# A minibinder against a Ralstonia redox protein

The surface that the binder covered was made of two helical stretches and a short loop. Proline, leucine and isoleucine side chains formed a nonpolar patch there, with lysines and arginines along its border. It belonged to a Ralstonia redox protein, a regulator of disulfide bond formation.

The target sequence, possibly a single domain of that protein: MEFQKEIDARGLNCPLPILRTKKALADMQSGEVLKVLATDPGATRDFQAFAKQTGNELLAHSEQDKVFTFYMRRR

The starting design, a 78-residue minibinder: MSEEEARRMLELLKERLREKGIDLESSNVKIPNAESFLENFKSSPDGEYYNELYVFRKDGSVEHHVFDEDGDIFVLPQ

Computed backbone of the complex, before any changes:
Amino acid sequence: MEFQKEIDARGLNCPLPILRTKKALADMQSGEVLKVLATDPGATRDFQAFAKQTGNELLAHSEQDKVFTFYMRRR
Amino acid sequence: MSEEEARRMLELLKERLREKGIDLESSNVKIPNAESFLENFKSSPDGEYYNELYVFRKDGSVEHHVFDEDGDIFVLPQ
């Protein structure tokens, strides 16, 4: 999936991946896509809740070898 | 963060909880005073301040409220 920015939140626990994601999205234009890497076991639930509450869209997410990847579209 | 800034953020938090229908005078909701709130602020790896609050609802559910130095609040699952 194409993305305009990537951030690394691996090794960070809740709520830190969300805070880093929020900061990154704030510097992006509406419609741009952010890729986020995370290892917190609760990351999927956190990103889903964050997207729902902020209007940023969670386009896709996956897990490989305990690493989660999220693609978020800036609202 | 100054104590003045912490008081302002705490009042903003209280207002937002009231808007969500949470009774702040209930014994089931523990809201810190400004001094405790300031002492518990955390620094993110990016150098930003944030704080967290757990709201224990009367139905037994728990809400994890996260608020940052921009004054934004979001609720994450437990």
């Amino acid at each position: 999936m194409e993305f305009q920015k990537e951030i690394d939140a691996r090794g960070l626990n809740c709520p830190l991946p969300i805070l880093r994601t929020k900061k990154a999205l704030a510097d992006m234009q509406s419609g741009e896509v952010l890729k986020v890497l995370a290892t917190d076991p609760g990351a999927t639930r956190d990103f889903q809740a964050f997207a729902k509450q902020t209007g940023n869209e969670l386009l896709a997410h996956s897990e490989q070898d305990k690493v989660f990847t999220f693609y978020m579209r800036r609202r | 963060m100054s104590e003045e800034e912490a008081r302002r953020m705490l009042e903003l938090l209280k207002e937002r909880l009231r808007e969500k229908g949470i009774d702040l005078e209930s014994s089931n909701v523990k809201i810190p005073n400004a001094e405790s709130f300031l002492e518990n602020f955390k620094s993110s790896p990016d150098g930003e301040y944030y704080n967290e609050l757990y709201v224990f609802r009367k139905d037994g559910s728990v809400e994890h409220h996260v608020f940052d130095e921009d004054g934004d609040i979001f609720v994450l699952p437990q």

Nothing was measured at the bench: all structures and effects on binding were computed predictions.

At the outset, the binder laid Tyr50, Val66, Phe74 and Leu76 against the target's Pro15, Leu16, Ile18 and Leu19, while its acidic side chains paired with target Arg20, Lys22 and Lys23. Each round made one or more substitutions in the parent sequence, meaning the best binder so far, and was judged against it.

## The periphery and the charged rim

Round 1 made p.Lys20Arg in the binder's first helix, where the lysine had no lasting contact with the target. The prediction was essentially unchanged, and the parent sequence stayed. Arginine, which preserved the charge, did not engage the target either, although binder Phe74 traded its contact with target Ile18 for one with Thr54.

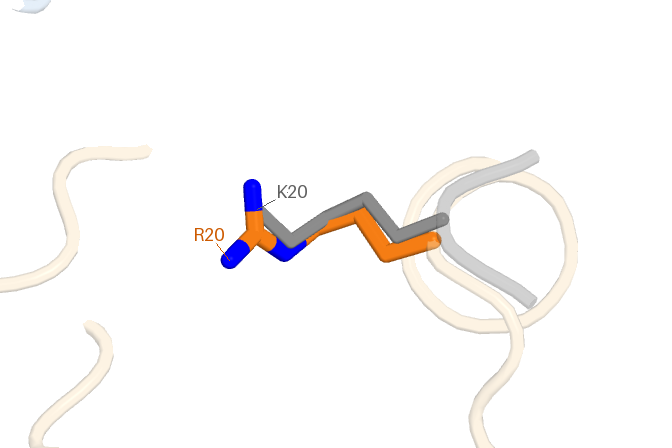
The site of p.Lys20Arg, with the old side chain in gray and the new in orange; target residues, blue in the close-ups, were too distant to draw here. Throughout, dashed lines are the polar contacts of just the one model drawn; the text counts only contacts that most of the models share.

Round 2 combined p.Glu48Ile/p.Val62Thr/p.Gln78Ile. Glu48, on the second strand, had formed a salt bridge with target Lys23; Val62 had no regular partner, and Gln78 only grazed target Arg45. The calculation showed no real preference, so the set was not kept. Ile48 lay against target Leu19, Arg20 and Lys23, and the Ile78 backbone hydrogen-bonded to Arg45. These contacts may have offset the missing charge pair.

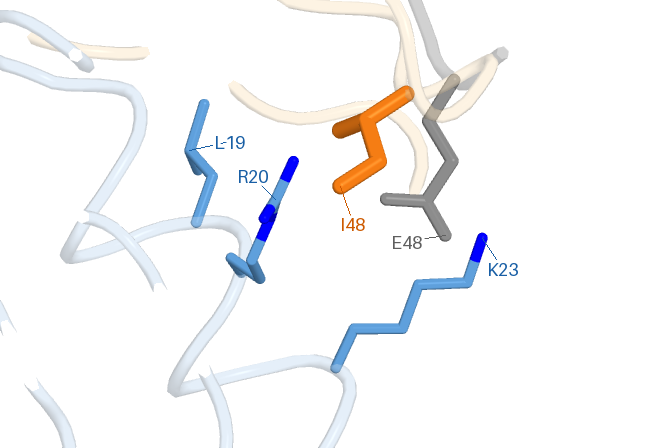
The p.Glu48Ile substitution beside target Leu19, Arg20 and Lys23.

In round 3, p.Glu52Leu replaced a second-strand glutamate that rested on target Pro15. The result was a predicted loss. Leucine still touched Pro15, and contacts even appeared elsewhere, including a salt bridge from binder Glu69 to target Lys23, so the contacts did not explain the decline.

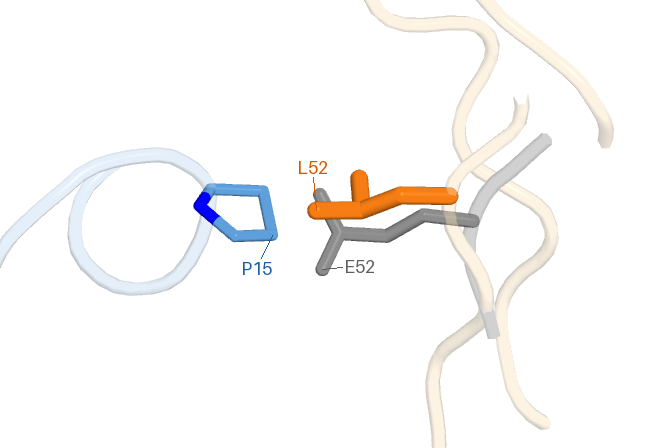
The p.Glu52Leu substitution next to target Pro15.

Round 4 reversed a charge with p.Glu35Lys, at a loop position with no stable hold on the target. The modelled interaction got stronger, and this variant became the parent sequence. Lys35 found no target partner either. An effect on the binder's own charge balance was possible, but no contact accounted for the gain.

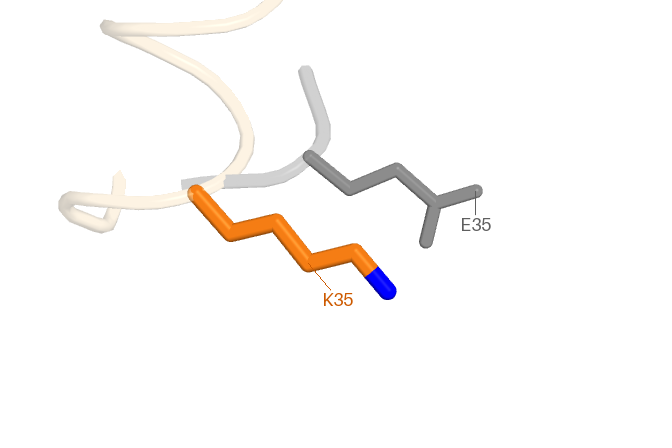
The site of p.Glu35Lys, with no target residue near enough to draw.

Round 5 introduced p.Asn40Gln/p.Ser43Lys/p.Asn51Ile, in a loop, the first strand and the second strand respectively. None of the old residues had steadily touched the target. A large predicted gain followed, and all three substitutions joined Lys35 in the parent sequence. The new residues also stayed off the target, while binder Glu52 regained its original contact with target Pro15. Isoleucine suits strands better than asparagine does and might have steadied the sheet, but no single substitution could be credited.

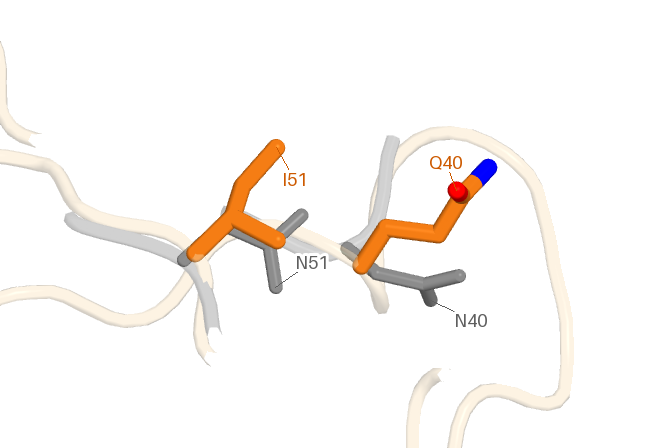
The p.Asn40Gln and p.Asn51Ile substitutions, with no target residue within drawing range.

Round 6 tried p.Leu13Phe/p.Glu48Lys/p.Val75Gln. Helical Leu13 had no target partner, Glu48 paired with target Lys23, and the Val75 backbone hydrogen-bonded to target Gln53. The calculation disfavored this combination. Gln75 kept the backbone bond, but Lys48 lay against Lys23 without a salt bridge, and binder Phe74 slipped off target Lys22. A positive charge on this basic rim plausibly contributed, though its effect was not isolated.

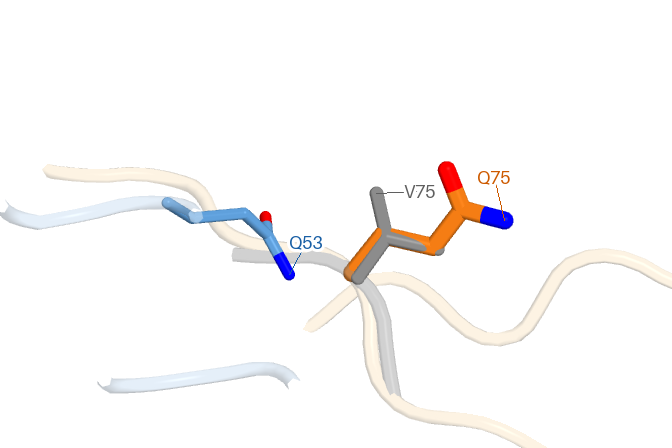
The p.Val75Gln substitution with target Gln53.

## The sheet and its neighboring loop

Round 7 brought p.Ser44Val/p.Val66Asp/p.Leu76Phe. Ser44 had brushed target Leu16, Val66 had rested on target Pro15, and Leu76 had nestled among target Pro15, Ile18 and Asp46. The predicted loss was large. No reliable arrangement of the complex emerged, so new contacts could not be read. A charge facing Pro15 and a bulkier ring at position 76 were both reasonable suspects.

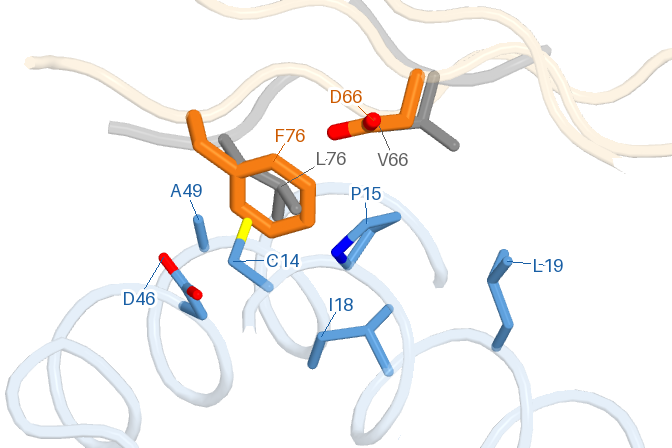
The p.Leu76Phe and p.Val66Asp substitutions with target Cys14, Pro15, Ile18, Leu19, Asp46 and Ala49.

Round 8 made p.Asp46Thr/p.Glu48Asn/p.Val75Leu. The binder's Asp46 and Glu48 had formed salt bridges with target Arg20 and Lys23 respectively, and Val75 had its backbone bond to target Gln53. The modelled interaction got much weaker. Thr46 still touched Arg20, Asn48 hydrogen-bonded to Lys23, and Leu75 preserved the backbone bond. Giving up both charge pairs together may have cost more than the neutral replacements could repay.

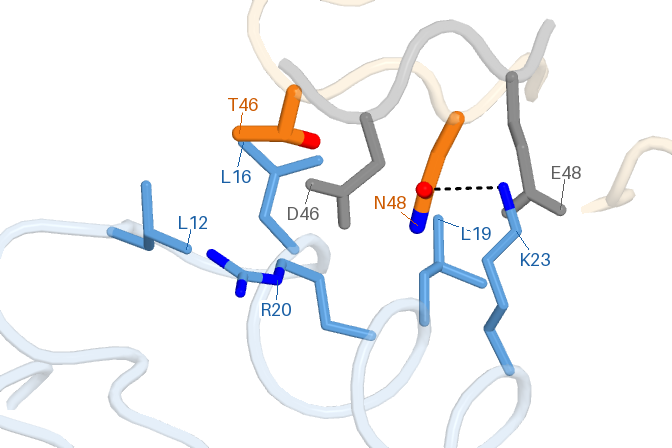
The p.Glu48Asn and p.Asp46Thr substitutions with target Leu12, Leu16, Leu19, Arg20 and Lys23.

Round 9 applied p.Glu52Leu to the updated parent sequence, in which the glutamate again lay on target Pro15. It was strongly disfavored by the calculation. This time leucine made no persistent target contact. Since it had also fared poorly in round 3 while touching Pro15, the glutamate probably offered something beyond that contact, perhaps its charge or its ease in water.

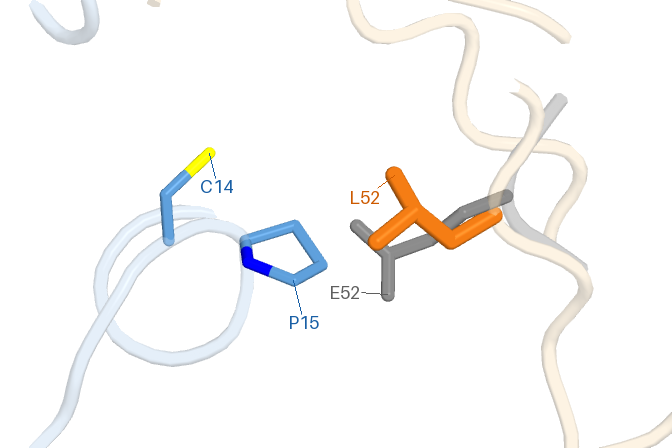
The p.Glu52Leu substitution near target Cys14 and Pro15.

## The nonpolar patch

Round 10 changed the fourth strand with p.Phe74Glu. In the parent sequence, the ring sat against target Ile18, Leu19, Lys22 and Phe50. A large predicted loss resulted. Glu74 made only a backbone hydrogen bond to target Gln53, and binder Asp68 and Asp72 no longer pressed against Lys22. Even with a lysine nearby, the site seemed to call for a nonpolar side chain, since a carboxylate is costly to strip of water.

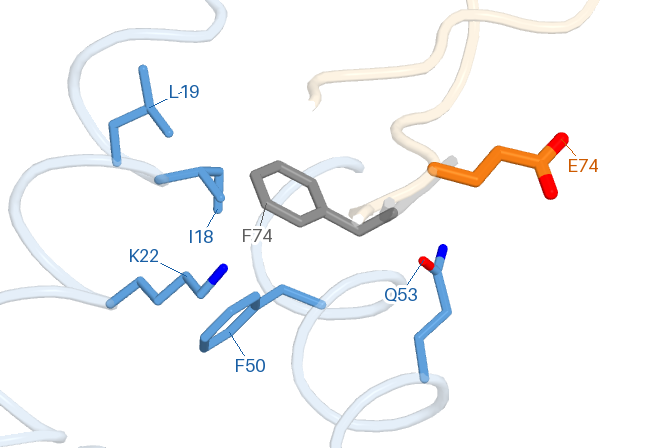
The p.Phe74Glu substitution among target Ile18, Leu19, Lys22, Phe50 and Gln53.

Round 11 combined p.Tyr50Leu/p.Val66Met/p.Phe74Ala. Tyr50 had spanned target Pro15, Leu16 and Leu19, Val66 had met Pro15, and Phe74 had filled the site just described. The calculation heavily disfavored the set. Leu50 reached only Pro15, and Ala74 merely skimmed target Phe50 and Gln53, although Met66 touched both Pro15 and Ile18. The longer methionine apparently could not make up for two missing aromatic rings.

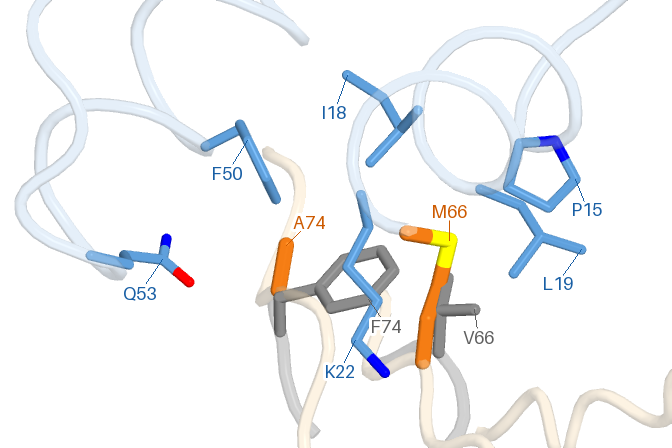
The p.Phe74Ala and p.Val66Met substitutions with target Pro15, Ile18, Leu19, Lys22, Phe50 and Gln53.

In round 12, p.Phe74Arg replaced the same ring between target Ile18, Leu19, Lys22 and Phe50. The modelled interaction got weaker. Arginine retained contact with Lys22 and Phe50 but brought its positive charge close to that lysine, and binder Leu76 lost touch with target Ile18. Its long carbon chain may have partly stood in for the ring, which would explain a milder loss than with glutamate.

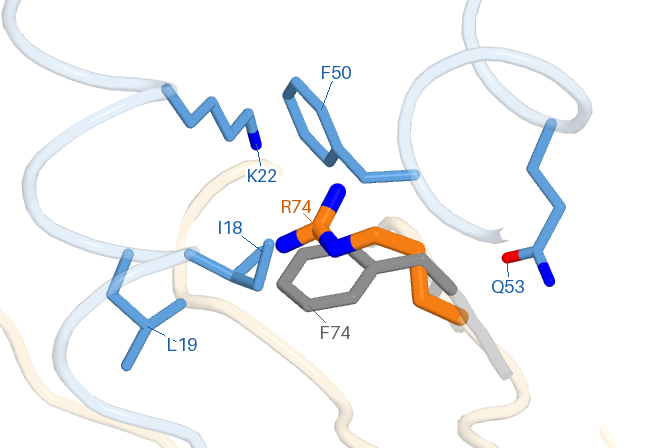
The p.Phe74Arg substitution among target Ile18, Leu19, Lys22, Phe50 and Gln53.

Round 13 tested p.Leu76Ala, farther along the fourth strand, where leucine contacted target Pro15, Ile18 and Asp46. This gave a large predicted loss. Alanine scarcely reached target Cys14, while binder Phe74 left target Lys22 and picked up Asp46, Ala49 and Gln53. The short side chain probably left a gap that the shifting ring could not make good.

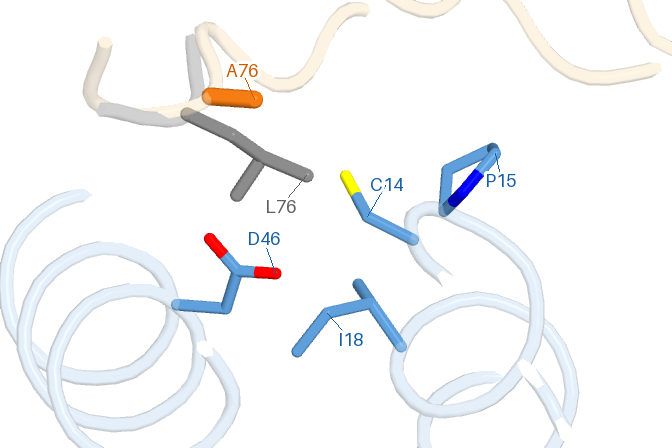
The p.Leu76Ala substitution with target Cys14, Pro15, Ile18 and Asp46.

## The tail and the surrounding scaffold

Round 14 altered the binder's C-terminal residue with p.Gln78Val. In the parent sequence, its backbone hydrogen-bonded to target Arg45. The modelled interaction held about level, and glutamine was retained. Valine made the same bond, as seemed reasonable for a contact that used only the binder's main chain.

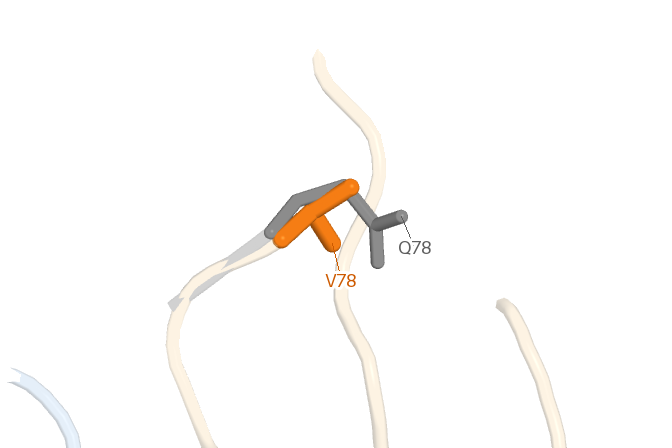
The site of p.Gln78Val, with no target residue close enough to be drawn.

Round 15 made p.Lys20Arg/p.Glu39Ala/p.Tyr49Phe, at helix, loop and strand positions that had no sustained target contact. The calculation strongly disfavored it. The replacements made no such contact either, so the interface offered no explanation. Because p.Lys20Arg alone had been neutral in the starting design, suspicion fell on the other two substitutions or the combination, perhaps acting through the binder's fold.

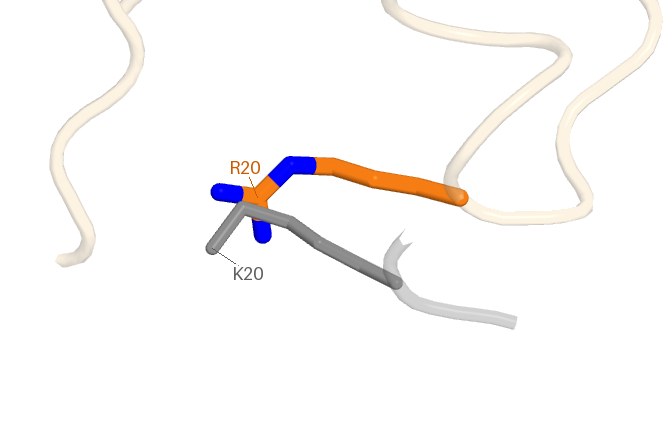
The site of p.Lys20Arg, with no target residue in drawing range.

## The strands over the target's Pro15, Ile18 and Leu19

Round 16 introduced p.Asp68Trp/p.Phe74Asp/p.Leu76Asn. Asp68, on the third strand, had formed a salt bridge with target Lys22, while Phe74 and Leu76 had together covered target Pro15, Ile18, Leu19 and their neighbors. The outcome was a large predicted loss, and the binder could not be placed with confidence. Removing a charge pair while making two nonpolar positions polar likely spoiled the match between the surfaces.

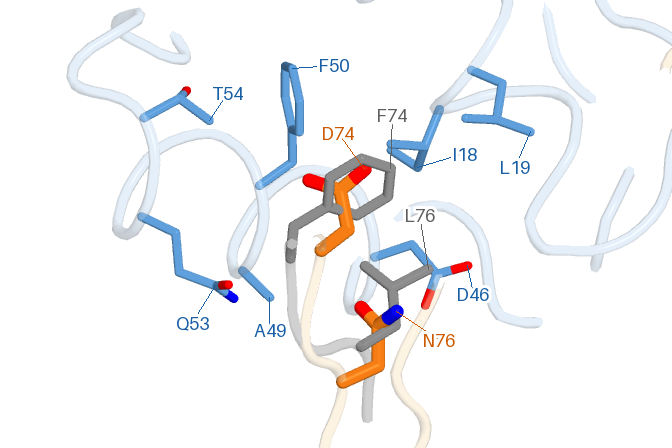
The p.Leu76Asn and p.Phe74Asp substitutions, laid onto the earlier design's pose, with target Ile18, Leu19, Asp46, Ala49, Phe50, Gln53 and Thr54.

In round 17, p.Leu76His replaced the leucine lying against target Pro15, Ile18 and Asp46. The modelled interaction became far weaker. Histidine touched target Cys14 and Asp46 and hydrogen-bonded to the latter, but let go of Pro15 and Ile18. As with alanine, the missing nonpolar contact was the likely cost, and a new hydrogen bond did not appear to cover it.

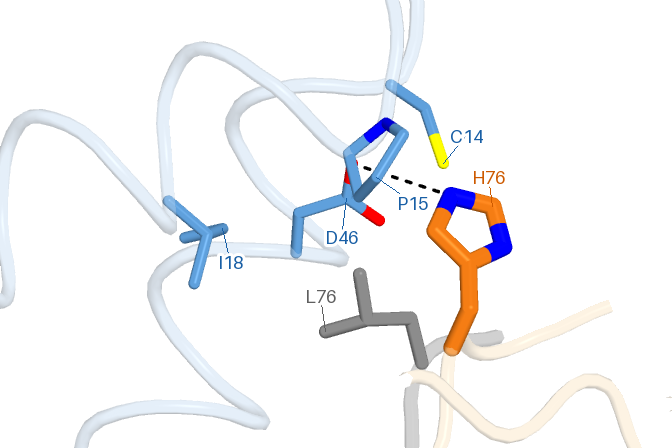
The p.Leu76His substitution with target Cys14, Pro15, Ile18 and Asp46.

Round 18 made p.Tyr50Gln on the second strand, where the ring stretched over target Pro15, Leu16 and Leu19. The predicted loss was large. Glutamine held only Leu19, although binder Glu48 and Glu69 gained salt bridges to target Arg20 and Lys23 respectively. Extra charge pairs at the rim seemed a poor exchange for a broad ring over the patch.

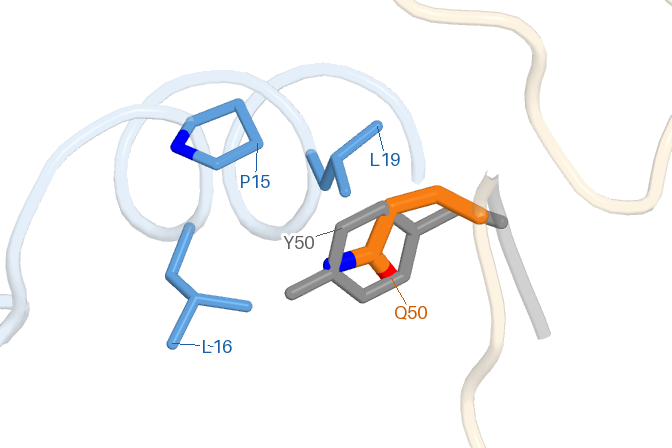
The p.Tyr50Gln substitution facing target Pro15, Leu16 and Leu19.

## The whole interface

The best design was the one from round 5, carrying p.Glu35Lys/p.Asn40Gln/p.Ser43Lys/p.Asn51Ile. It showed a large predicted gain over the start, and its interface was modelled with confidence.

Its sequence: MSEEEARRMLELLKERLREKGIDLESSNVKIPNAKSFLEQFKKSPDGEYYIELYVFRKDGSVEHHVFDEDGDIFVLPQ

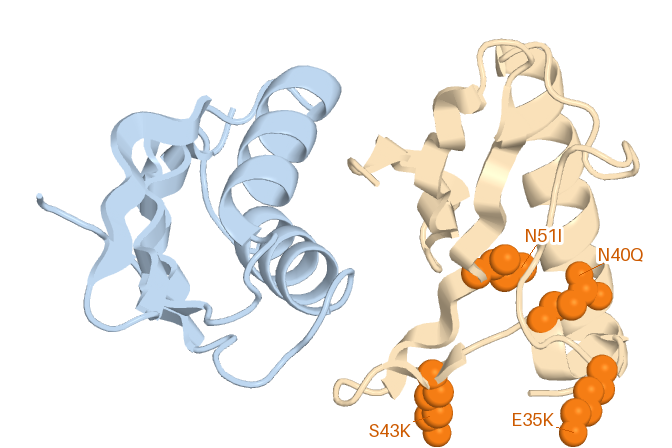
The whole final complex, with the target in pale blue, the binder in pale orange and the side chains that differ from the start as orange spheres.

The predictions favored a binder that kept the target's nonpolar patch covered, with aromatic rings at binder positions 50 and 74 and leucine at 76. Every smaller, polar or charged replacement tried singly at those positions was disfavored. Binder Val66 added nonpolar contact with target Pro15, though it was never varied alone, and glutamate was preferred to leucine at binder position 52.

Around the patch, the favored design answered positive charges with acids: binder Asp46 faced target Arg20, Glu48 faced target Lys23, and Asp68, Asp70 and Asp72 faced target Lys22. This evidence came from combined substitutions, in which isoleucine at 48 was tolerated, while sets that reversed that charge or neutralized both 46 and 48 were disfavored. Binder positions 75 and 78 bonded to target Gln53 and Arg45 through the backbone, and those bonds survived changes of side chain.

The predicted gains all came from positions without steady target contact, but so did one large loss, so such positions could not be assumed harmless. On balance, the predictions favored preserving the nonpolar center and acidic rim, avoiding charges or gaps over the patch, and varying the surrounding scaffold with care.